Reading the interface of a minibinder against a DUF2589 protein

The starting design is an 88-residue minibinder that rests two helices against the strands and loops of its target, a DUF2589 domain-containing protein from the Telluria group. All structures and binding changes described here are computed predictions, not experimental observations.

Target sequence: MNSINELFTVIRMAYAATFADAVASAADAHVEAALRNADGSLALEGAFGLPMRIDLIPRRGAQAGKSLSIDSEQRMLFSVHAVSMPPATLYIAPFVWDCISLRISGMTAQQAGAVLAPWFMEWFDPHDTNRQNQEGLFGVVHFLSDPCEEGGMVAANLDLGSAPPEALEDLLARLAAAGASDIRLA

Starting binder sequence: MRLIVTFIAPDGEEVELDIDEDTGELTFKQKQALRFLKRQLNRNYEGDAVKFSAREFANNLFPDLEDEDEVEVRIYDPDTGEEKELIV

A model of the two together, with the target as the first chain:
Amino acid sequence: MNSINELFTVIRMAYAATFADAVASAADAHVEAALRNADGSLALEGAFGLPMRIDLIPRRGAQAGKSLSIDSEQRMLFSVHAVSMPPATLYIAPFVWDCISLRISGMTAQQAGAVLAPWFMEWFDPHDTNRQNQEGLFGVVHFLSDPCEEGGMVAANLDLGSAPPEALEDLLARLAAAGASDIRLA
Amino acid sequence: MRLIVTFIAPDGEEVELDIDEDTGELTFKQKQALRFLKRQLNRNYEGDAVKFSAREFANNLFPDLEDEDEVEVRIYDPDTGEEKELIV
């Protein structure tokens, strides 16, 4: 068993429980809808042309039609965990599934974006083919900021949304394979 | 939480936000950038995460910023009177 997978599963579960409760309480809402232009195409933004998803859009009630974010601040506390993923070292500080600070050494922002963008699109499900799981969620990533160089590292903000732990493992594996030396999650 | 955040561009243009009150005029992308900033401030994250999120929001506020330009960010807590200052 992969101890990283178990850790990410627990961290995801804390967030997913809050999100699933919000979905169930909404009674009737668009769940994880992709942001679209008026013509129905994905709204693509930033240097890497990435789409994003909205947590909930209620269909009825006082909030009907409004874009709502389901935020959880439940952060599991633990000491920073260092994991070898040659040639990289992964450092995992406590983080919340839908609000991750990602930092990468050993790559330029352009190199990191070339890894992050295809990964994000794969887990975004741009054609809405996924089905709702038992949580009422589609297993998709929601948002990735443009990676930028800051303080000698590449930085990005990431909202994993309802994505499974395997999405984050896949990201880390791709970054390591591309030559990242340090990968930090917080 | 209630914070007043002021962004000052290199040319002196200022944008002041009450984080809880400024969602109506922002684009969805701007709201996402601000959401990360607010959540990182709430967690007492170390300055690097906060600086990155503040810079990302500043880039959305001031589209003519160059990479080497610096933005001053003032963070004011009206409940305690405490103030922080960042250069991003």
């Amino acid at each position: 068993m992969n101890s990283i997978n178990e850790l990410f599963t627990v961290i995801r579960m804390a967030y997913a429980a809050t999100f699933a409760d919000a979905v169930a309480s909404a009674a009737d809402a668009h769940v994880e809808a992709a942001l679209r232009n008026a013509d129905g195409s994905l709204a693509l933004e930033g240097a890497f042309g990435l789409p994003m998803r909205i947590d909930l859009i209620p269909r009825r009630g006082a909030q009907a039609g409004k874009s709502l974010s389901i935020d959880s601040e439940q952060r599991m506390l633990f000491s920073v965990h260092a994991v070898s993923m040659p040639p990289a070292t992964l450092y995992i500080a406590p983080f919340v599934w839908d609000c991750i600070s990602l930092r990468i050494s050993g790559m330029t922002a352009q190199q990191a974006g070339a890894v992050l963008a295809p990964w994000f699109m794969e887990w975004f499900d741009p054609h809405d083919t996924n089905r709702q799981n038992q949580e009422g969620l589609f297993g998709v990533v929601h948002f990735l900021s443009d990676p930028c160089e800051e303080g000698g590292m590449v930085a990005a903000n990431l909202d994993l949304g309802s994505a499974p732990p395997e999405a984050l493992e896949d990201l880390l594996a791709r970054l390591a394979a591309a030559g990242a030396s340090d990968i930090r999650l917080a | 939480m209630r914070l007043i955040v002021t962004f000052i561009a290199p040319d002196g243009e200022e944008v002041e936000l009450d984080i809880d009150e400024d969602t109506g005029e922002l684009t969805f992308k701007q709201k996402q950038a601000l959401r990360f900033l607010k959540r990182q401030l709430n967690r007492n994250y170390e300055g690097d995460a906060v600086k990155f999120s503040a810079r990302e929001f500043a880039n959305n506020l001031f589209p003519d910023l160059e990479d080497e330009d610096e933005v001053e960010v003032r963070i004011y807590d009206p409940d305690t009177g405490e103030e922080k200052e960042l250069i991003v």

On the binder's first helix, F28 lies against target L35, M52 and I54, while F36 nestles among target C99, F143 and N157 to D159. Binder R35, R39 and R43 form salt bridges with the target's acidic D71, E73, D98 and D159. On the second helix, F52 covers target C148 and A155 to N157. Each round makes changes to the baseline, the best binder so far.

1. What does A33H/R39K do to the starting design? Prediction: the pair boosts binding and becomes the baseline. Binder A33 has no steady partner, whereas H33 reaches target F143. Binder K39 keeps the arginine's salt bridge to target D98 but gives up those to D71 and E73. The new ring contact may outweigh that loss, though neither change is tested alone.

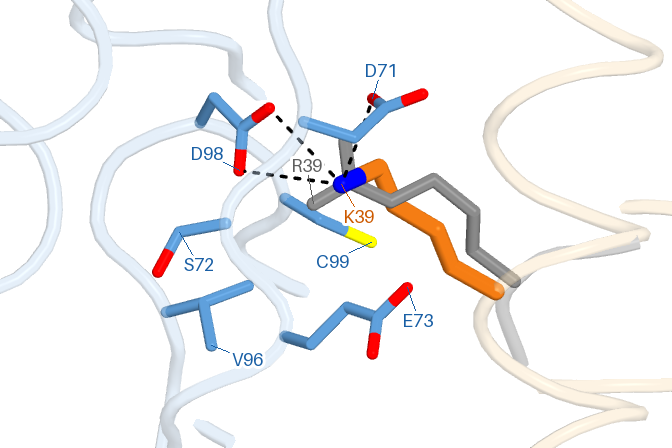
R39K near target D71, E73 and D98, with the old side chain gray, the new one orange and target residues blue. Throughout, dashed lines are the polar contacts of just the one model drawn; some don't hold up in repeat predictions, and the text doesn't count them.

2. How does Q32E/H33R/R35Y/D48K fare? Prediction: it scores far below the baseline and is dropped. In the baseline, binder Q32 and H33 touch target F143, binder R35 pairs with target D55, D98 and D159, and the backbone of binder D48 bonds to target R103. The variant cannot be placed reliably, so its contacts are unknown. Every change alters charge, which may upset the match between the surfaces.

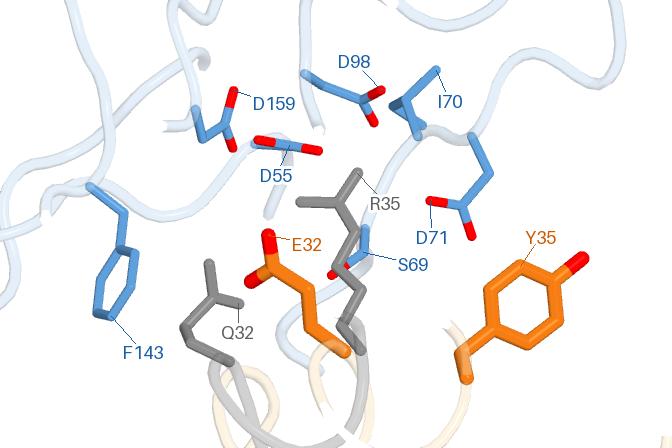
R35Y and Q32E, overlaid on the earlier pose, near target D55, D98, F143 and D159.

3. What follows from K29Q/R35K/F36I/F52I? Prediction: binding is expected to diminish sharply, so the baseline stays. Binder I36 loses the phenylalanine's reach to target L158 and D159, and binder I52 retains only target A155. Binder Q29 and K35 also let go of target E45 and D98, respectively. Isoleucine is hydrophobic, but its short, branched shape probably cannot cover the surface that a flat ring does.

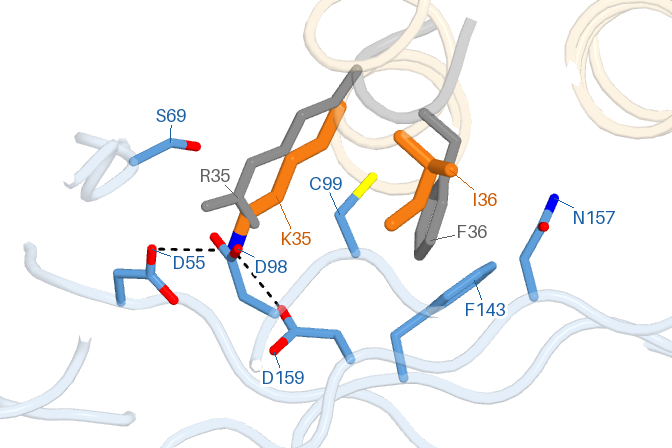
F36I and R35K among target D55, D98, C99, F143, N157 and D159.

4. Where does Y45F/D48H land? Prediction: it is about neutral and is not carried forward. Binder F45 settles against target A186, which the tyrosine only grazes. Binder H48 trades a backbone hydrogen bond to target R103 for packing against that residue and a hydrogen bond to target E150. Gains and losses may simply cancel, and the tyrosine hydroxyl seems dispensable in this setting.

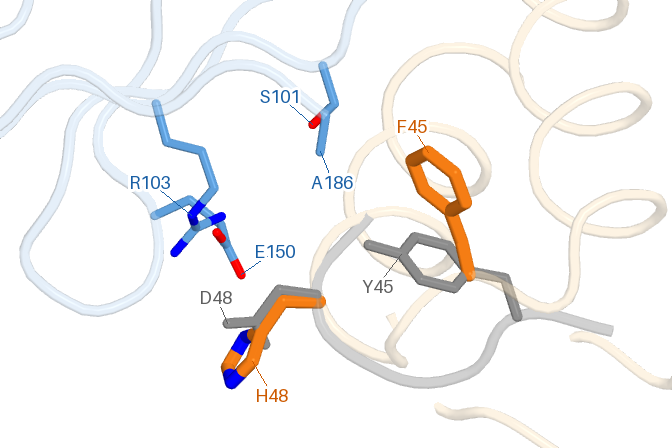
Y45F and D48H beside target R103, E150 and A186.

5. What is the effect of F28K/H33R/D48K/F52L? Prediction: the set is strongly deleterious and is discarded. In the baseline, binder F28 sits on a patch including target L35, M52 and I54, and binder F52 on target E150 and A155 to N157. No dependable bound structure emerges for the variant. Putting a charge on the first, largely hydrophobic patch and removing the ring from the second are both plausible costs.

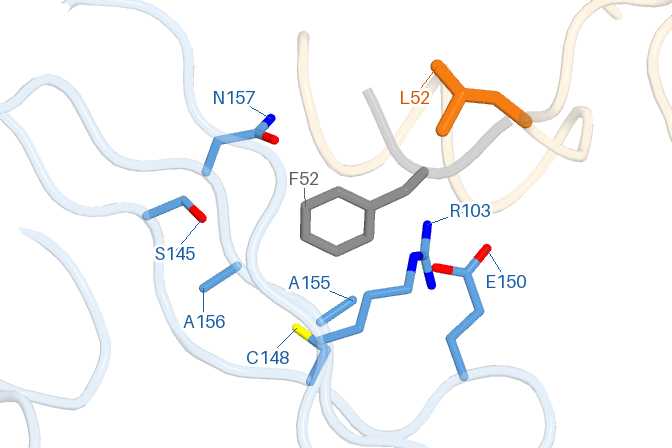
F52L, overlaid on the earlier pose, with target C148, E150, A155 and N157.

6. How does R35Y/F52H compare with the baseline? Prediction: it scores far below, and neither change is kept. Binder Y35 touches target S69 and bonds to the backbone of target I70, but the arginine's salt bridges vanish. Binder H52 hydrogen-bonds to target E150 while losing target A156 and N157. The new polar contacts apparently fail to repay the lost charge pairing and packing.

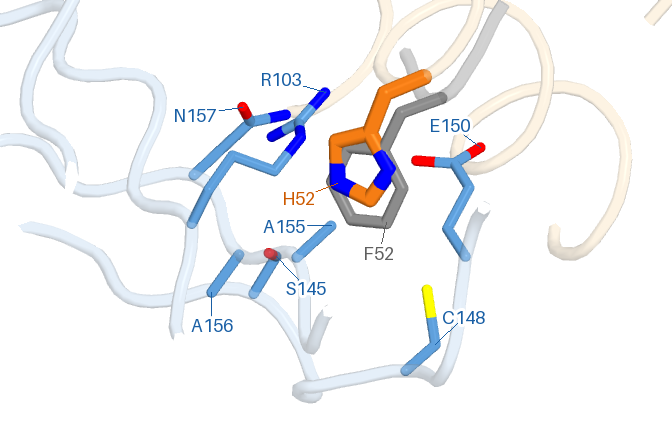
F52H next to target E150, A155, A156 and N157.

7. What happens with G24D/N60Q? Prediction: this design scores above the baseline and replaces it. On the binder's second helix, N60 has no lasting contact, but Q60 hydrogen-bonds to target E45, presumably because glutamine is one methylene longer. Binder loop position 24 has no steady partner before or after. The new bond is the more visible explanation, although an indirect contribution from D24 remains possible.

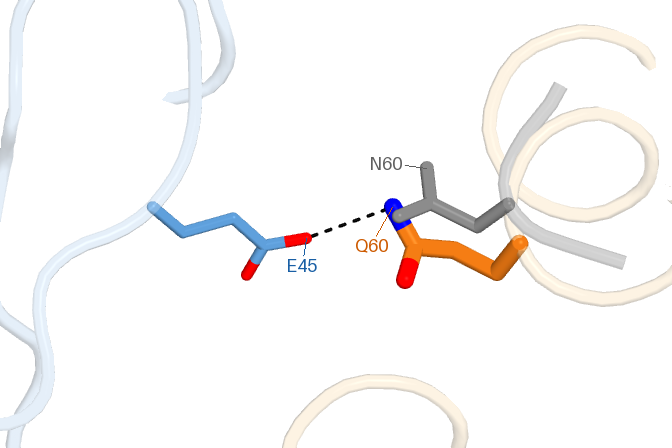
N60Q with target E45.

8. What does F36K/Y45M bring? Prediction: binding diminishes greatly, leaving the baseline in place. The changes remove the binder's F36 ring from the site around target C99 and F143, along with its Y45, which in this baseline touches target R75 and bonds to the backbone of target C99. The variant's placement is too uncertain to read. A flexible, charged lysine probably suits the ring's site poorly.

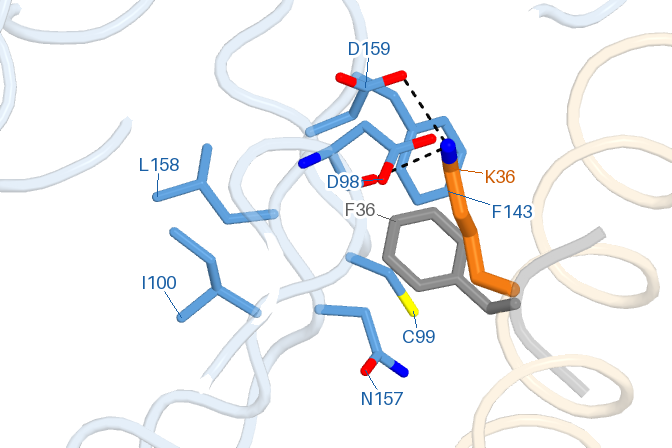
F36K amid target D98, C99, F143, N157 and D159.

9. How does the design respond to F28G/F36R? Prediction: the pair is highly deleterious and is set aside. Binder R36 still touches target F143 and gains a salt bridge to target D159, yet it leaves target C99, N157 and L158. Binder G28, lacking a side chain, loses target I54 and S67 and merely brushes L35. Charge pairing seems a poor substitute for so much packing.

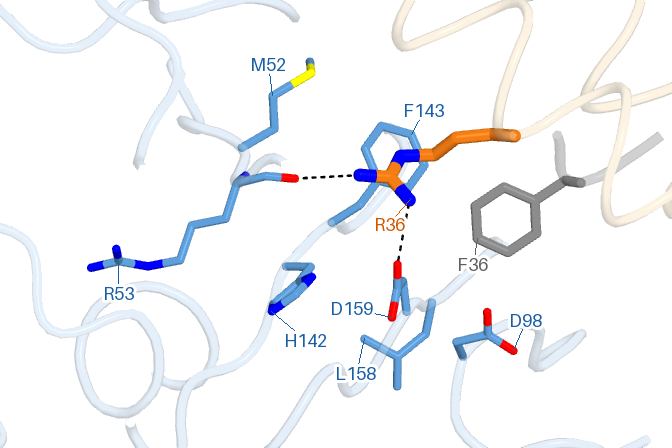
F36R near target R53, F143, L158 and D159.

10. What comes of K29I/F36Y? Prediction: it scores far below the baseline, which stands. Binder I29 keeps target E45 but loses L35, M52 and a hydrogen bond to the backbone of L44. Binder Y36 stays on target C99, F143 and D159 but parts from N157 and L158. The added hydroxyl may shift the ring, though losing the lysine could matter as much.

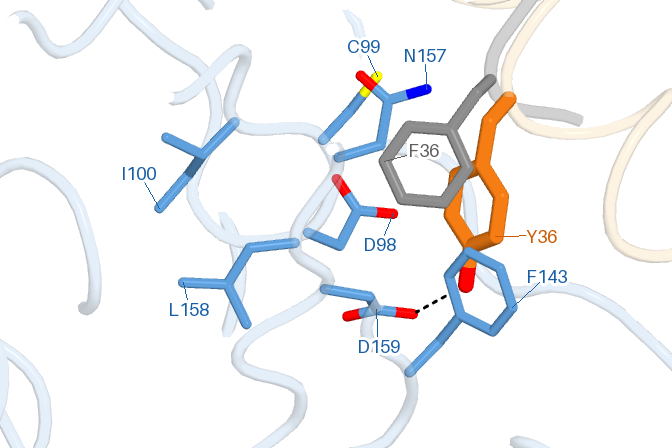
F36Y with target C99, F143, N157, L158 and D159.

11. Which way does H33V/Y45R move binding? Prediction: it diminishes steeply, and the changes are dropped. Valine replaces the binder ring that meets target F143, while arginine replaces the tyrosine beside target R75. With no trustworthy arrangement for the variant, the cause is conjecture: valine may be too short, or the two arginines may repel each other.

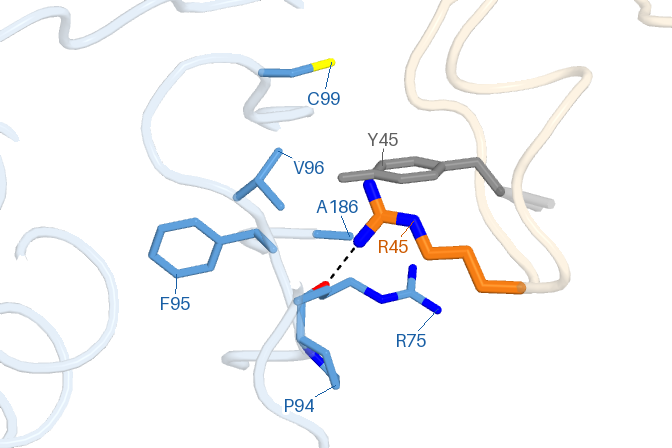
Y45R beside target R75, V96, C99 and A186.

12. How does K39R/F52Q turn out? Prediction: it is strongly deleterious, so the baseline holds. Binder R39 regains salt bridges to target D71 and E73. Binder Q52 bonds to target R103 and touches C148 and A155, but no longer covers A156 or N157. Binder D48 also ends up near the like-charged target E150. Losing the ring is the likelier problem, given the other substitutions at that position.

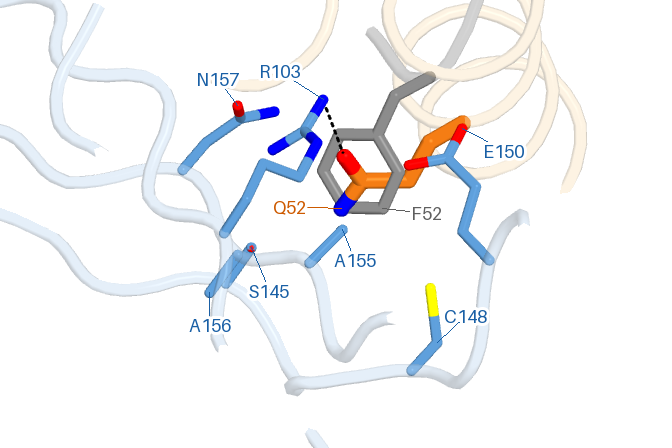
F52Q among target R103, C148, E150, A155 and N157.

13. What results from F28I/Q32L/F52S/E56S? Prediction: the variant scores far below the baseline and goes no further. Binder I28 keeps target L35 and I54 but loses S67, and binder L32 loses target F143. Binder S52 only skims the surface the phenylalanine covers, while position 56 remains peripheral. Thinner packing along both helices is a reasonable explanation.

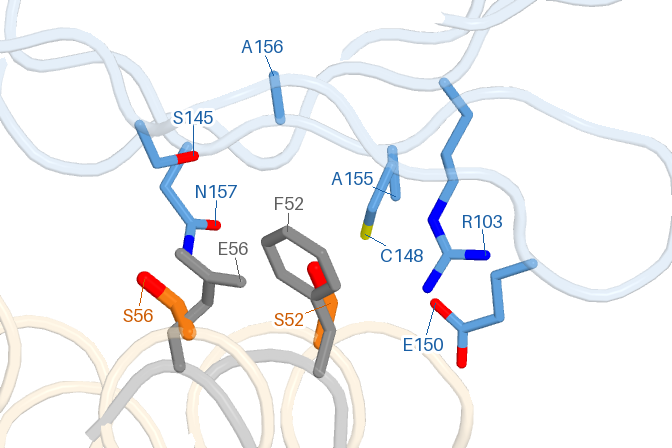
F52S and E56S near target S145, C148, E150, A155 and N157.

14. What does R35S/K39R/E56Q/R74I do? Prediction: the combination is beneficial and becomes the baseline. Binder R39 keeps the salt bridge to target D98 and bonds to that residue's backbone instead of target I70's. Binder S35 forfeits the bridges to target D98 and D159, Q56 stays at the fringe, and strand position 74 has no steady contact either way. These contacts do not readily explain the gain, though removing binder E56's charge near target D146 might help.

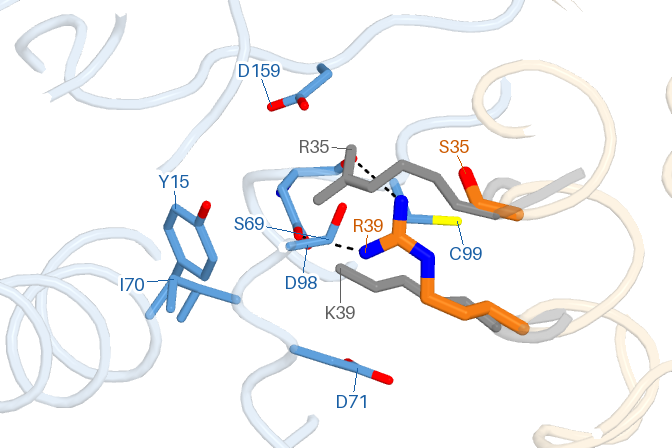
K39R and R35S with target I70, D71, D98, C99 and D159.

15. Where does Q32M/F36I/F52Y/Q56Y stand? Prediction: it scores far below the baseline and is not adopted. The changes disturb binder Q32 and F36, both against target F143, as well as binder F52 over target A155 to N157. No reliable complex is obtained. Less bulk at position 36 and more at 52 and 56 may keep the helices from seating together.

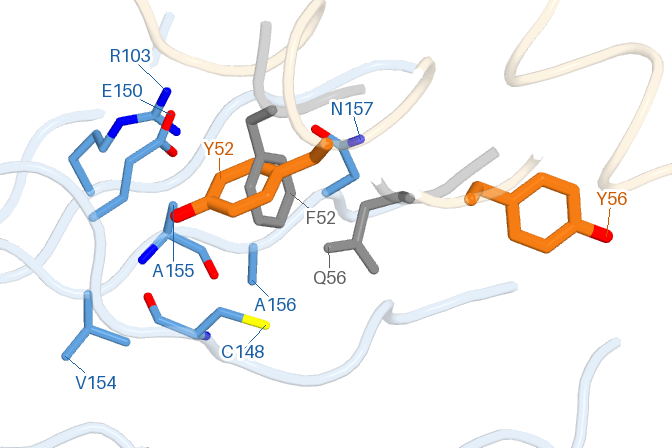
F52Y and Q56Y, overlaid on the earlier pose, near target C148, E150, A155 and N157.

16. How does F36Y/A49Q/F52Y/Q56G perform? Prediction: binding is expected to diminish greatly, and the baseline is retained. Both central binder rings gain a hydroxyl, A49 grows where it grazes target S101 and R103, and glycine enters the second helix. The variant has no convincing bound position, so crowding, buried hydroxyls and a loosened helix are only possibilities.

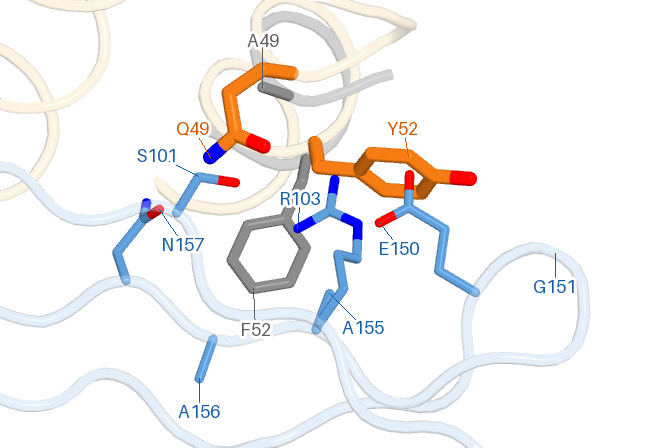
F52Y and A49Q, overlaid on the earlier pose, beside target S101, R103, E150 and A155.

The best design comes from round 14 and scores far above the start. It carries G24D/A33H/R35S/E56Q/N60Q/R74I, with position 39 back to its original arginine.

Final binder sequence: MRLIVTFIAPDGEEVELDIDEDTDELTFKQKQHLSFLKRQLNRNYEGDAVKFSARQFANQLFPDLEDEDEVEVIIYDPDTGEEKELIV

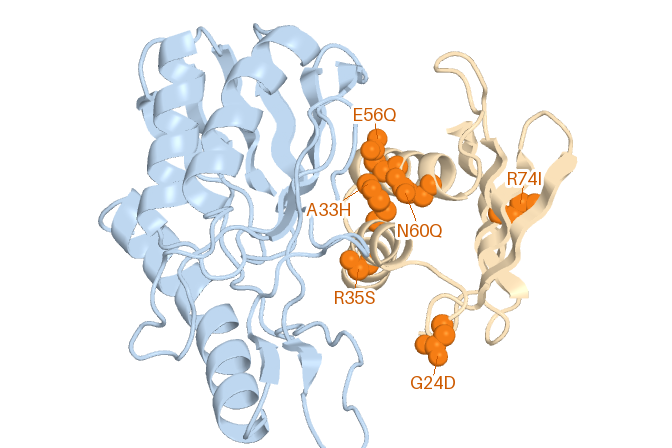
The final complex, with the target pale blue, the binder pale orange and side chains that differ from the start as orange spheres.

The predictions favor phenylalanine at binder position 36, against target C99, F143, N157 and L158, and at position 52, against target C148, E150 and A155 to N157. Every design replacing either scores far below its baseline, even with tyrosine, although other changes always accompany the swap. Binder F28 appears to suit the hydrophobic patch of target L35, M52 and I54, but it is only ever replaced alongside one of those rings.

Around this core, the favored binder places H33 against target F143, K29 by target L35 and M52, a positive side chain at 39 beside target D98, and Q60 within hydrogen-bonding reach of target E45. Binder position 45 accepts tyrosine or phenylalanine, and the arginine at 35 can be spared. The predictions argue against shrinking the core rings or making them polar or charged, even when doing so brings a new hydrogen bond or salt bridge.